User: Which surface of this target, a bacterial protein with a response regulatory domain, does the antibody Fv cover?

Target: MNIWIVEDDAGYRRNLRMSLELEDGIAVGRVFPSCVEFFEALGEETPPDVVLMDLGLPGMNGIEAIRKLSSETPELKVMVLTVFKEKRNVREAMNAGAAGYLLKESDGPEIIKALQEVFAGVSD

Starting Fv: VH: QVQLVQSGAEVRKPGASTKVSCKASGYTFTKYAIHWVRQAPGQGLEWMGIIRTYNGSTTYAQKLQGRVTMTRDTSTSTVYMELSSLRSEDTAVYYCARRSYDEGTPSFYFAYWGQGTLVTVSS VL: QSVLTQPSSVSGTPGQRVTISCSGSSSNIGIRYVNWYQQLPGTAPKLLIYGNNQRASGVPDRFSGSKSGTSASLAISGLQSEDEADYYCAAFDFSLRVSVFGGGTKLTVL

The predicted pose of the binder on its target:
């Protein structure tokens, strides 16, 4: 499973990559600090299996990005990983087309399990 | 040692077509798109289009829509650019190019260029 | 007409400092890094500066780049005769979803 990460905090982004790459069968192909770099890469590179997307991104926020992906690249699975706990944010992200939603307070095993479910749940 | 090696110079008459090849080596061909950029004599760089090598999808510059076709052959790691209904203003050096991404900056840039193919359109 | 605007020519004498400007918009330079390419006569362009201000491998430290707002600048200090070339700025345009080039600047060393 190849993952791309969109996350503006460099420390968290680095730690998340290292944590995920300890799991056999997960590779982090690309990391991006914003949606602009992500969409640039998506426009020309082989897409990932799953995108881990933060919502509180500088410039284009993650919900806006998910909405854009749903219209332009509907096959791409997006899992939200964010600090925003509010049910409104969950509802907006899922309505925009997110395949899953996790909080950053989730531990590594929870994130890996959710990624595996999103990847395997093609007909969900 | 990424390399992009292009086919040789061509002379064509107006109304004909030209097909320029670009053979890639030194990397996983299907991981990166190939861009085409041309340069008329004494002029600047003009982006023509992109082919995504993993699935063959393309995006062309609007002014070239209907005249340009880009294809790829994954078995030979080669892309092709075909320009039809040639005019004298299509006389140019045609480049294929591939980008790289540096995560630290972050930045995408055209790291690798073919040597260029001169296509001359003369009556 | 180029999306990014550069002066058509700049000149200097050996040892001088020259600058080449590049003007864009909020959809390109304003939100993306600027790259610079050097093109010697009869050759393909080569990467000179990436990520606004990072020199490519083998590029002398007399070349420097900067960005402010929707504009970028390439500076060449200690100008040498071998610096005579065409210089292009480039950036990704998020609205167009493609890389865009400046019109190019011919640098003449007098």
């Amino acid at each position: 499973m190849n993952i791309w990460i969109v996350e503006d905090d460099a420390g968290y982004r680095r730690n998340l990559r290292m944590s995920l790459e300890l799991e056999d069968g997960i590779a982090v192909g690309r990391v991006f600090p914003s949606c602009v770099e992500f969409f640039e890469a998506l426009g020309e590179e082989t897409p990932p299996d799953v995108v881990l997307m933060d919502l509180g991104l500088p410039g284009m926020n993650g919900i806006e990005a998910i909405r854009k992906l749903s219209s332009e690249t509907p096959e791409l699975k997006v899992m939200v990983l964010t600090v925003f706990k509010e049910k409104r944010n969950v509802r907006e992200a899922m309505n925009a087309g997110a395949a899953g939603y996790l909080l950053k307070e989730s531990d590594g095993p929870e994130i890996i399990k959710a990624l595996q479910e999103v990847f395997a749940g093609v007909s969900d | 040692q990424v390399q992009l090696v292009q086919s040789g110079a061509e002379v064509r008459k107006p109304g004909a077509s030209t097909k320029v090849s670009c053979k890639a080596s030194g990397y996983t061909f299907t991981k990166y798109a190939i861009h085409w950029v041309r340069q008329a004599p004494g002029q600047g760089l003009e982006w023509m289009g992109i082919i995504r090598t993993y699935n063959g999808s393309t995006t062309y510059a609007q002014k070239l829509q209907g005249r340009v076709t880009m294809t790829r052959d994954t078995s030979t790691s080669t892309v092709y650019m075909e320009l039809s209904s040639l005019r004298s203003e299509d006389t140019a050096v045609y480049y294929c190019a591939r980008r790289s991404y540096d995560e630290g900056t972050p930045s995408f840039y055209f790291a690798y260029w073919g040597q260029g193919t001169l296509v001359t359109v003369s009556s | 007409q180029s999306v990014l605007t550069q002066p058509s020519s700049v000149s200097g004498t050996p040892g001088q400092r020259v600058t080449i400007s590049c003007s864009g918009s909020s959809s390109n330079i304003g939100i993306r890094y600027v790259n610079w390419y050097q093109q010697l006569p009869g050759t393909a362009p080569k990467l000179l500066i990436y990520g606004n201000n990072q020199r490519a491998s083998g590029v002398p430290d007399r070349f420097s780049g900067s960005k402010s707002g929707t504009s970028a600048s390439l500076a060449i200090s200690g100008l040498q005769s071998e610096d005579e070339a065409d210089y292009y700025c480039a950036a990704f345009d998020f609205s167009l979803r493609v890389s865009v080039f400046g019109g190019g600047t011919k640098l003449t060393v007098l």

Reply: It covers an acidic helix bearing Glu37, Glu40 and Glu44, a neighbouring strand from Arg30 to Phe32, and a hydrophobic patch of Val36, Phe39 and Met60. Numbering is sequential along each chain, and residues not marked heavy or light are the target's. All structures and binding effects here come from assessing computer-modelled interfaces, not from measurement.

User: What happens with heavy Arg99 to Lys, light Arg32 to Ala and light Phe94 to Ile?

Reply: Predicted affinity increases, and this mutant becomes the parent, the baseline for comparison. In heavy CDR3, Lys99 preserves arginine's salt bridges to Glu40 and Glu44. Light Ala32 gives up bridges to Glu37 and Glu40, while light Tyr33 now meets Glu37. Light Ile94 keeps Phe39 and Met60 but leaves Val36 and Lys68. Smaller side chains may fit better, though no replacement can be credited alone.

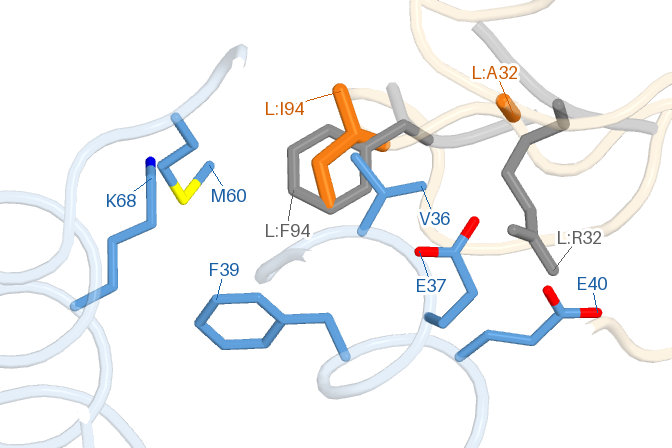
Light Phe94 to Ile and Arg32 to Ala near Val36, Glu37 and Phe39, with old side chains gray, new ones orange and target residues blue. These views use one predicted model apiece and draw its polar contacts as dashes; some don't hold up in repeat predictions, and the text doesn't count them.

User: And heavy Gly104 to Asp with heavy Pro106 to Gly?

Reply: This raises predicted affinity, making it the new parent. Position 104 has no lasting contact either way, and Gly106 only grazes Pro33, where proline rested. Heavy Ile50 and Arg52 gain packing against Glu44. The CDR3 loop may settle differently, but the local contacts don't explain the gain.

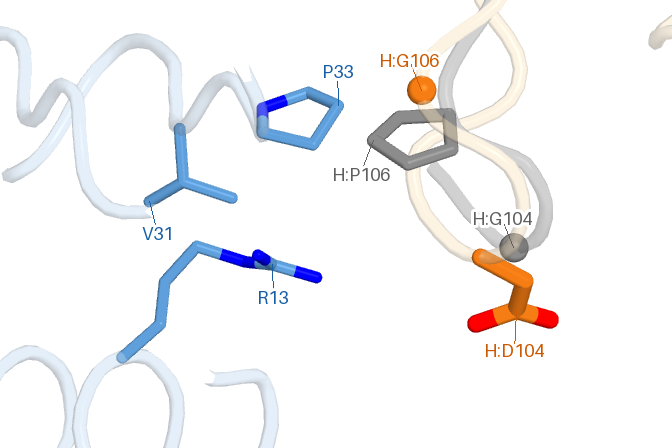
Heavy Pro106 to Gly and Gly104 to Asp, with Arg13, Val31 and Pro33.

User: What about heavy Tyr101 to Phe and light Tyr33 to Asp?

Reply: Predicted affinity is essentially unchanged, so the parent stays. Phe101 still lies against Arg30 and Phe32 and adds Glu37, but loses tyrosine's hydrogen bond to the Val31 backbone. Light Asp33 trades packing on Glu37 for a like-charge approach. Both seem tolerable.

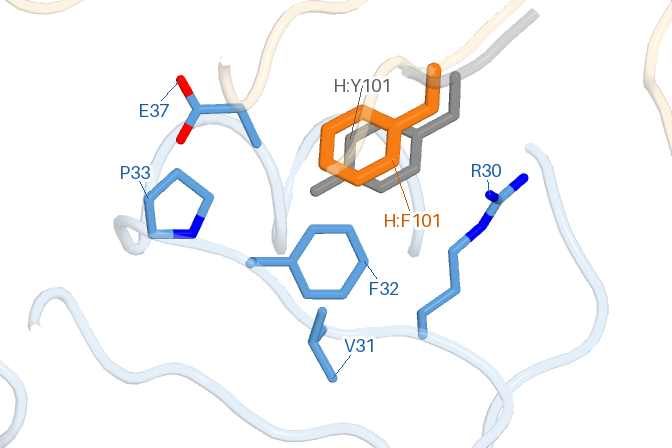
Heavy Tyr101 to Phe beside Arg30, Val31 and Phe32.

User: Heavy Tyr101 to Leu with light Arg97 to Tyr?

Reply: Predicted affinity decreases. Leu101 retains Arg30 but loses Phe32 and Val31. Light Tyr97, in CDR3, keeps Phe39 and packs against Lys68, forfeiting arginine's salt bridge to Glu72. Either loss could contribute.

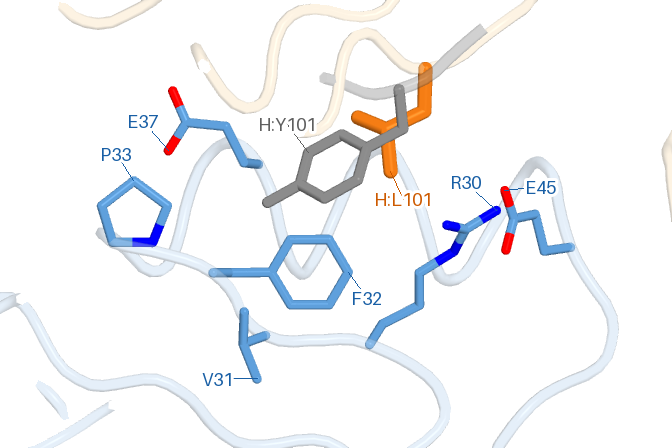
Heavy Tyr101 to Leu near Arg30 and Phe32.

User: How about heavy Tyr101 to Val and light Tyr33 to Arg?

Reply: The pair lowers predicted affinity. Light Arg33 turns packing against Glu37 into a salt bridge, but the short Val101 reaches only Arg30, and heavy Glu103 loses its bridge to Arg17. The new charge pair apparently cannot compensate.

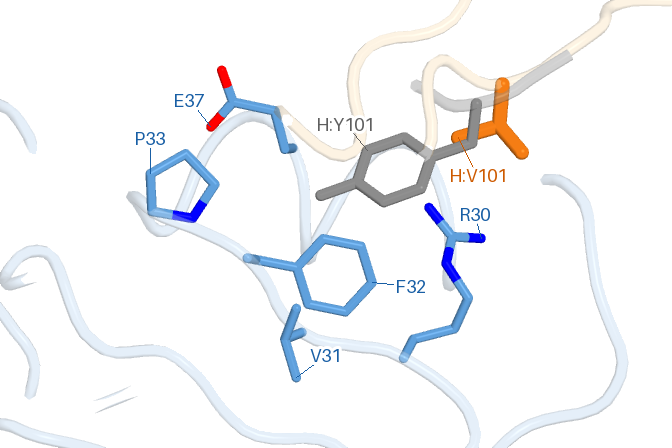
Heavy Tyr101 to Val near Arg30, Val31 and Phe32.

User: What of heavy Lys31 to Ser, heavy Ala33 to Pro and light Ile31 to Phe?

Reply: Predicted affinity decreases sharply. Ser31 loses only a faint touch on Glu45, and light Phe31 adds Met60 to its Val36 contact. Pro33 still meets Glu44, but nearby heavy His35 loses its hydrogen bond to that glutamate. Proline may distort heavy CDR1, though its effect isn't isolated.

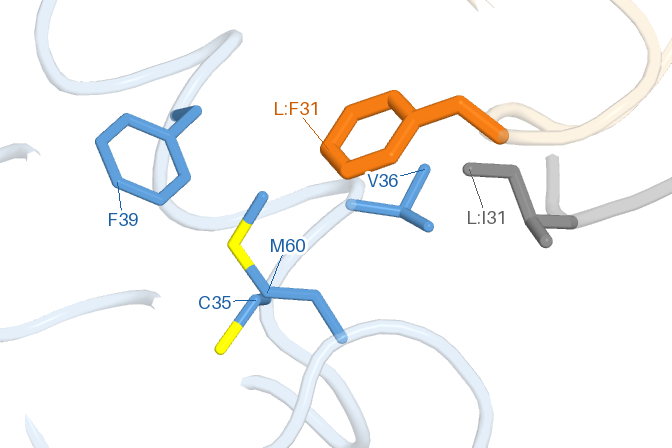
Light Ile31 to Phe beside Val36 and Met60.

User: Suppose we take heavy Tyr54 to Met, Lys99 to Tyr and Tyr101 to Asp?

Reply: There is a large decrease in predicted affinity, and no reliable binding arrangement emerges. In the parent, Tyr54 covers Glu45 through Pro47 and Tyr101 covers the strand. Removing Lys99's charge beside Glu40 and Glu44 is a plausible cause, but the new contacts are unknown.

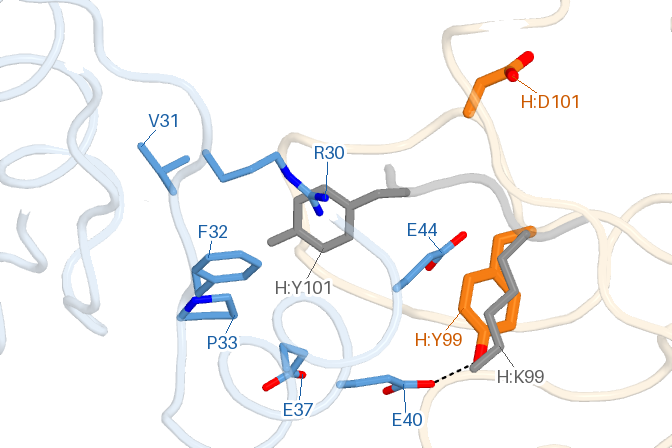
Heavy Lys99 to Tyr and Tyr101 to Asp, with Arg30, Glu40 and Glu44.

User: And heavy Ala33 to Lys with heavy Tyr101 to Lys?

Reply: Predicted affinity drops steeply. The antibody shifts: Lys33 hydrogen-bonds to the Gly43 backbone, while heavy Arg52 loses that bond. Lys101 pairs with Glu45 but leaves Phe32 and Val31 and sits near the positive Arg30. Crowding and repulsion may both count.

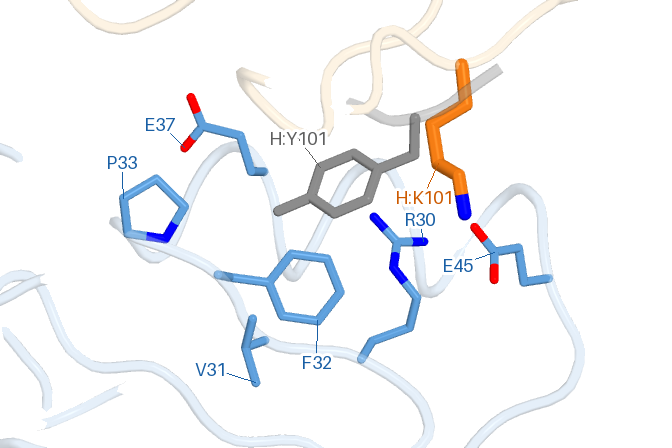
Heavy Tyr101 to Lys with Arg30 and Glu45.

User: What does heavy Lys99 to Thr do alongside heavy Tyr101 to Phe?

Reply: It decreases predicted affinity. Thr99 hydrogen-bonds to Glu44 but cannot replace the salt bridges to Glu40 and Glu44. Phe101 keeps its ring against Arg30 and Phe32 and was tolerated earlier, so the missing charge is the likelier cause.

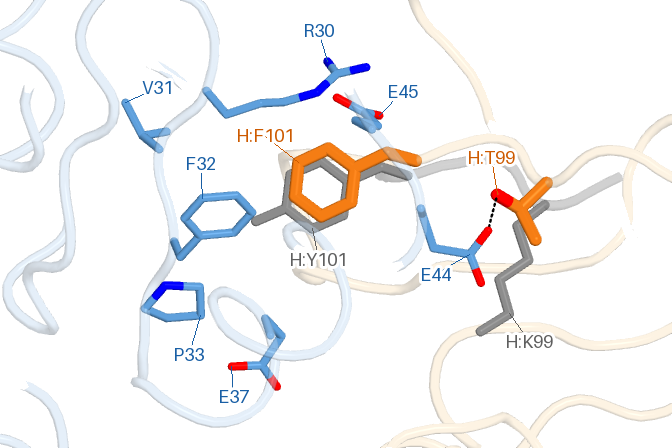
Heavy Tyr101 to Phe and Lys99 to Thr, with Arg30, Phe32 and Glu44.

User: How do heavy Lys99 to His, light Phe92 to Lys and light Ser99 to Lys fare?

Reply: Predicted affinity falls a long way, with no dependable model of the complex. Histidine is shorter than lysine and mostly neutral, and light position 92 loses the ring lying against Val36 and Glu40. Adding lysines near Glu40, which light Ser99 only brushed, appears to be no substitute.

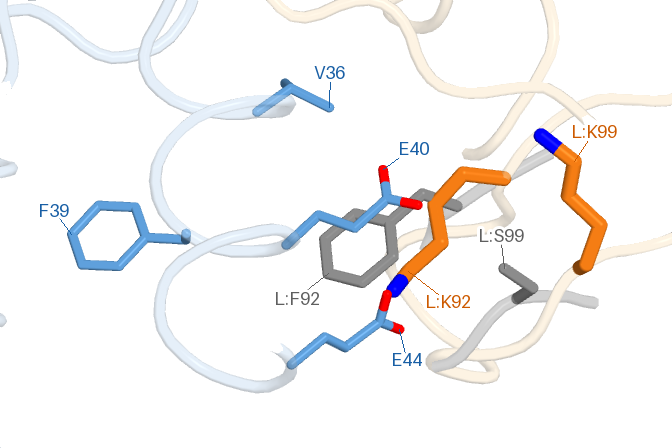
Light Phe92 to Lys and Ser99 to Lys near Val36 and Glu40.

User: Heavy Ala33 to Asn with light Phe92 to Trp?

Reply: A decrease in affinity is predicted. Light Trp92 retains Val36 and Glu40. Asn33 swaps packing against Glu44 for a hydrogen bond to its backbone, and heavy His35 again loses its bond, suggesting little spare room there.

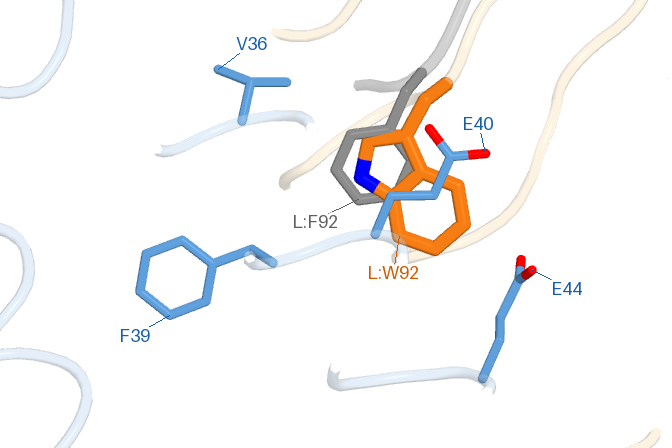
Light Phe92 to Trp beside Val36 and Glu40.

User: What about heavy Tyr101 to Gln and light Phe92 to Ala?

Reply: Predicted affinity decreases greatly. Gln101 keeps the Val31 bond and adds one to Arg30, but leaves Phe32. Light Ala92 scarcely reaches Val36 or Glu40. Polar contacts seemingly cannot make up for removing both rings.

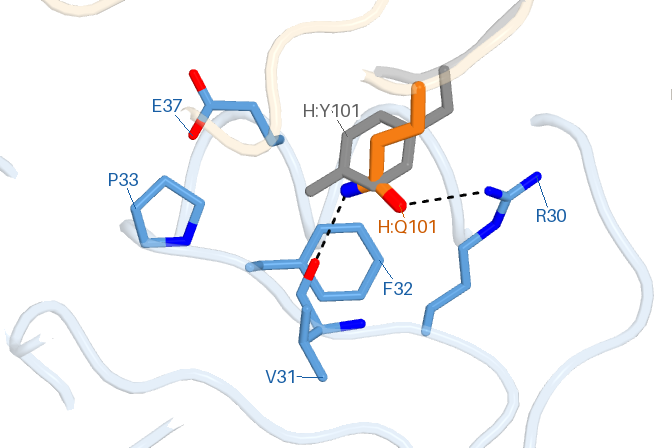
Heavy Tyr101 to Gln with Arg30, Val31 and Phe32.

User: And heavy Tyr32 to Arg, heavy Tyr101 to Glu and light Tyr33 to Asp?

Reply: Predicted affinity holds about level, and the parent is kept. Glu101 exchanges tyrosine's contacts for a salt bridge to Arg30. Heavy Arg32 bridges to Glu45 despite nearing Arg30, which tyrosine only grazed, and light Asp33 again approaches Glu37. Charge pairing may offset the lost packing, so a ring at 101 isn't indispensable.

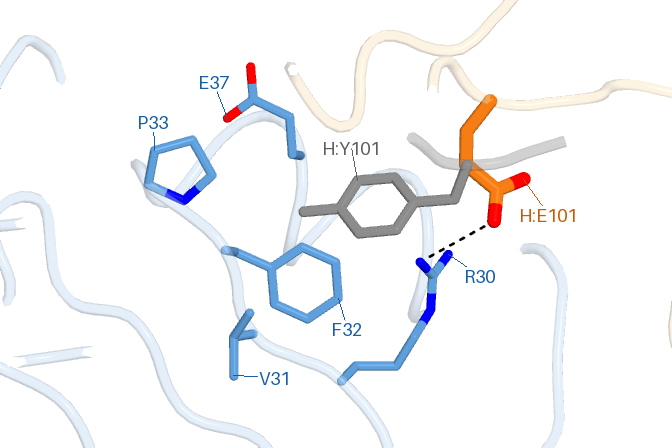
Heavy Tyr101 to Glu beside Arg30 and Phe32.

User: What follows from heavy Thr30 to Asn, heavy Lys99 to Asn and light Phe92 to Ile?

Reply: Predicted affinity is much lower, and the antibody has no trustworthy placement. Heavy Thr30 hardly reached Thr46, so losing the charge at heavy 99 or the ring at light 92, both beside Glu40, seems more relevant.

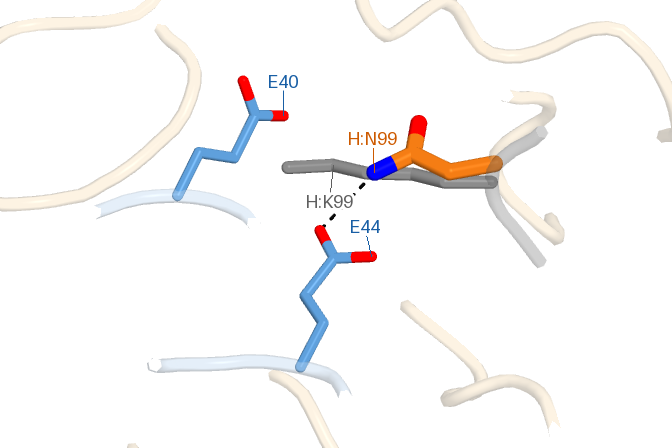
Heavy Lys99 to Asn with Glu40 and Glu44.

User: How about heavy Tyr54 to Ala and light Ile31 to Leu?

Reply: Little changes in predicted affinity, so neither is adopted. Ala54 gives up heavy CDR2's packing along Glu45 through Pro47, while light Leu31 keeps Val36 and adds Gly59. The tyrosine may contribute less than its contacts suggest.

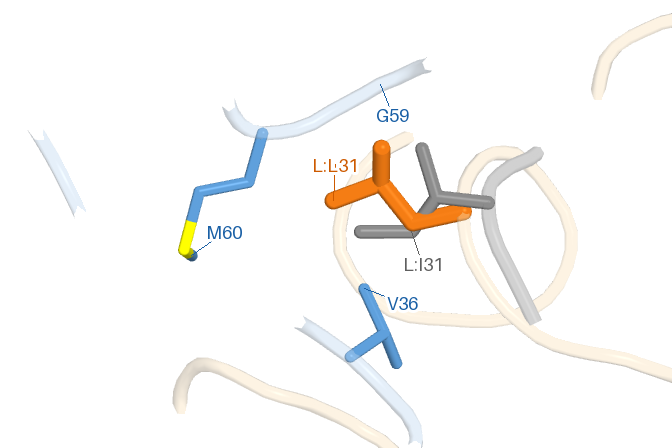
Light Ile31 to Leu near Val36, Gly59 and Met60.

User: And heavy Phe108 to Leu, heavy Tyr109 to Phe and light Arg97 to Gly?

Reply: Predicted affinity stays about the same, leaving the parent in place. Leu108 keeps Glu40 and Ala41 but loses Phe32 and Glu37, and position 109 remains out of contact. Light Gly97 sheds Phe39 packing and the Glu72 bridge, along with a like-charge approach to Lys68. That bridge looks dispensable, pointing to Leu101 or the added tyrosine in the earlier Tyr97 mutant.

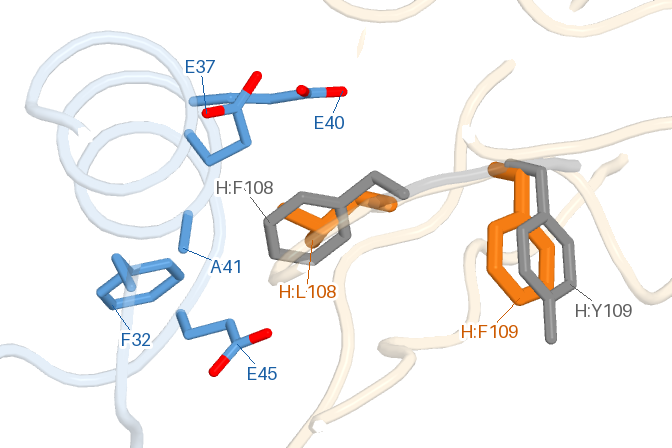
Heavy Phe108 to Leu and Tyr109 to Phe near Phe32, Glu40 and Ala41.

User: Which design comes out best, and what does this target want?

Reply: The best carries heavy Arg99 to Lys, Gly104 to Asp and Pro106 to Gly, plus light Arg32 to Ala and Phe94 to Ile. Its interface is confidently modelled, with predicted affinity far above the start.

Final Fv: VH: QVQLVQSGAEVRKPGASTKVSCKASGYTFTKYAIHWVRQAPGQGLEWMGIIRTYNGSTTYAQKLQGRVTMTRDTSTSTVYMELSSLRSEDTAVYYCARKSYDEDTGSFYFAYWGQGTLVTVSS VL: QSVLTQPSSVSGTPGQRVTISCSGSSSNIGIAYVNWYQQLPGTAPKLLIYGNNQRASGVPDRFSGSKSGTSASLAISGLQSEDEADYYCAAFDISLRVSVFGGGTKLTVL

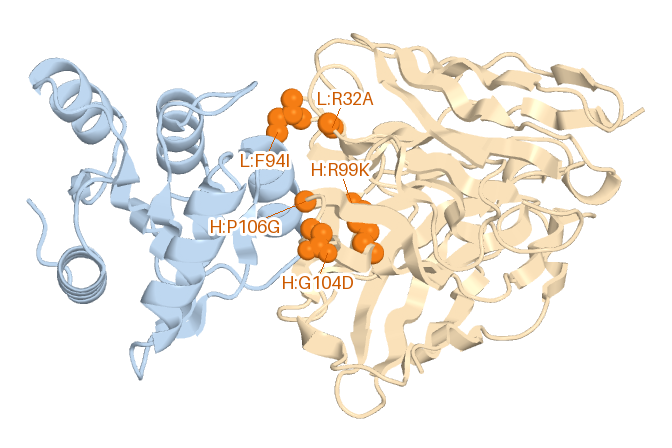
The final complex, with the target pale blue, the antibody pale orange and side chains differing from the start as orange spheres.

Since replacements came in groups, individual roles are inferred. The predictions favor a long, positive side chain at heavy 99, between Glu40 and Glu44, and a small alanine at heavy 33, with heavy His35 bonded to Glu44. They favor phenylalanine at light 92 against Val36 and Glu40, and hydrophobic isoleucine at light 94 against Phe39 and Met60. At heavy 101 they favor an aromatic ring across Arg30 and Phe32, although glutamate is tolerated in one combination. Heavy 54 and 108 and light 97 appear more forgiving.

The predictions argue against neutralizing heavy 99, enlarging heavy 33, replacing light Phe92, putting aliphatic or positive residues at heavy 101, or adding positive charge simply because the surface is acidic.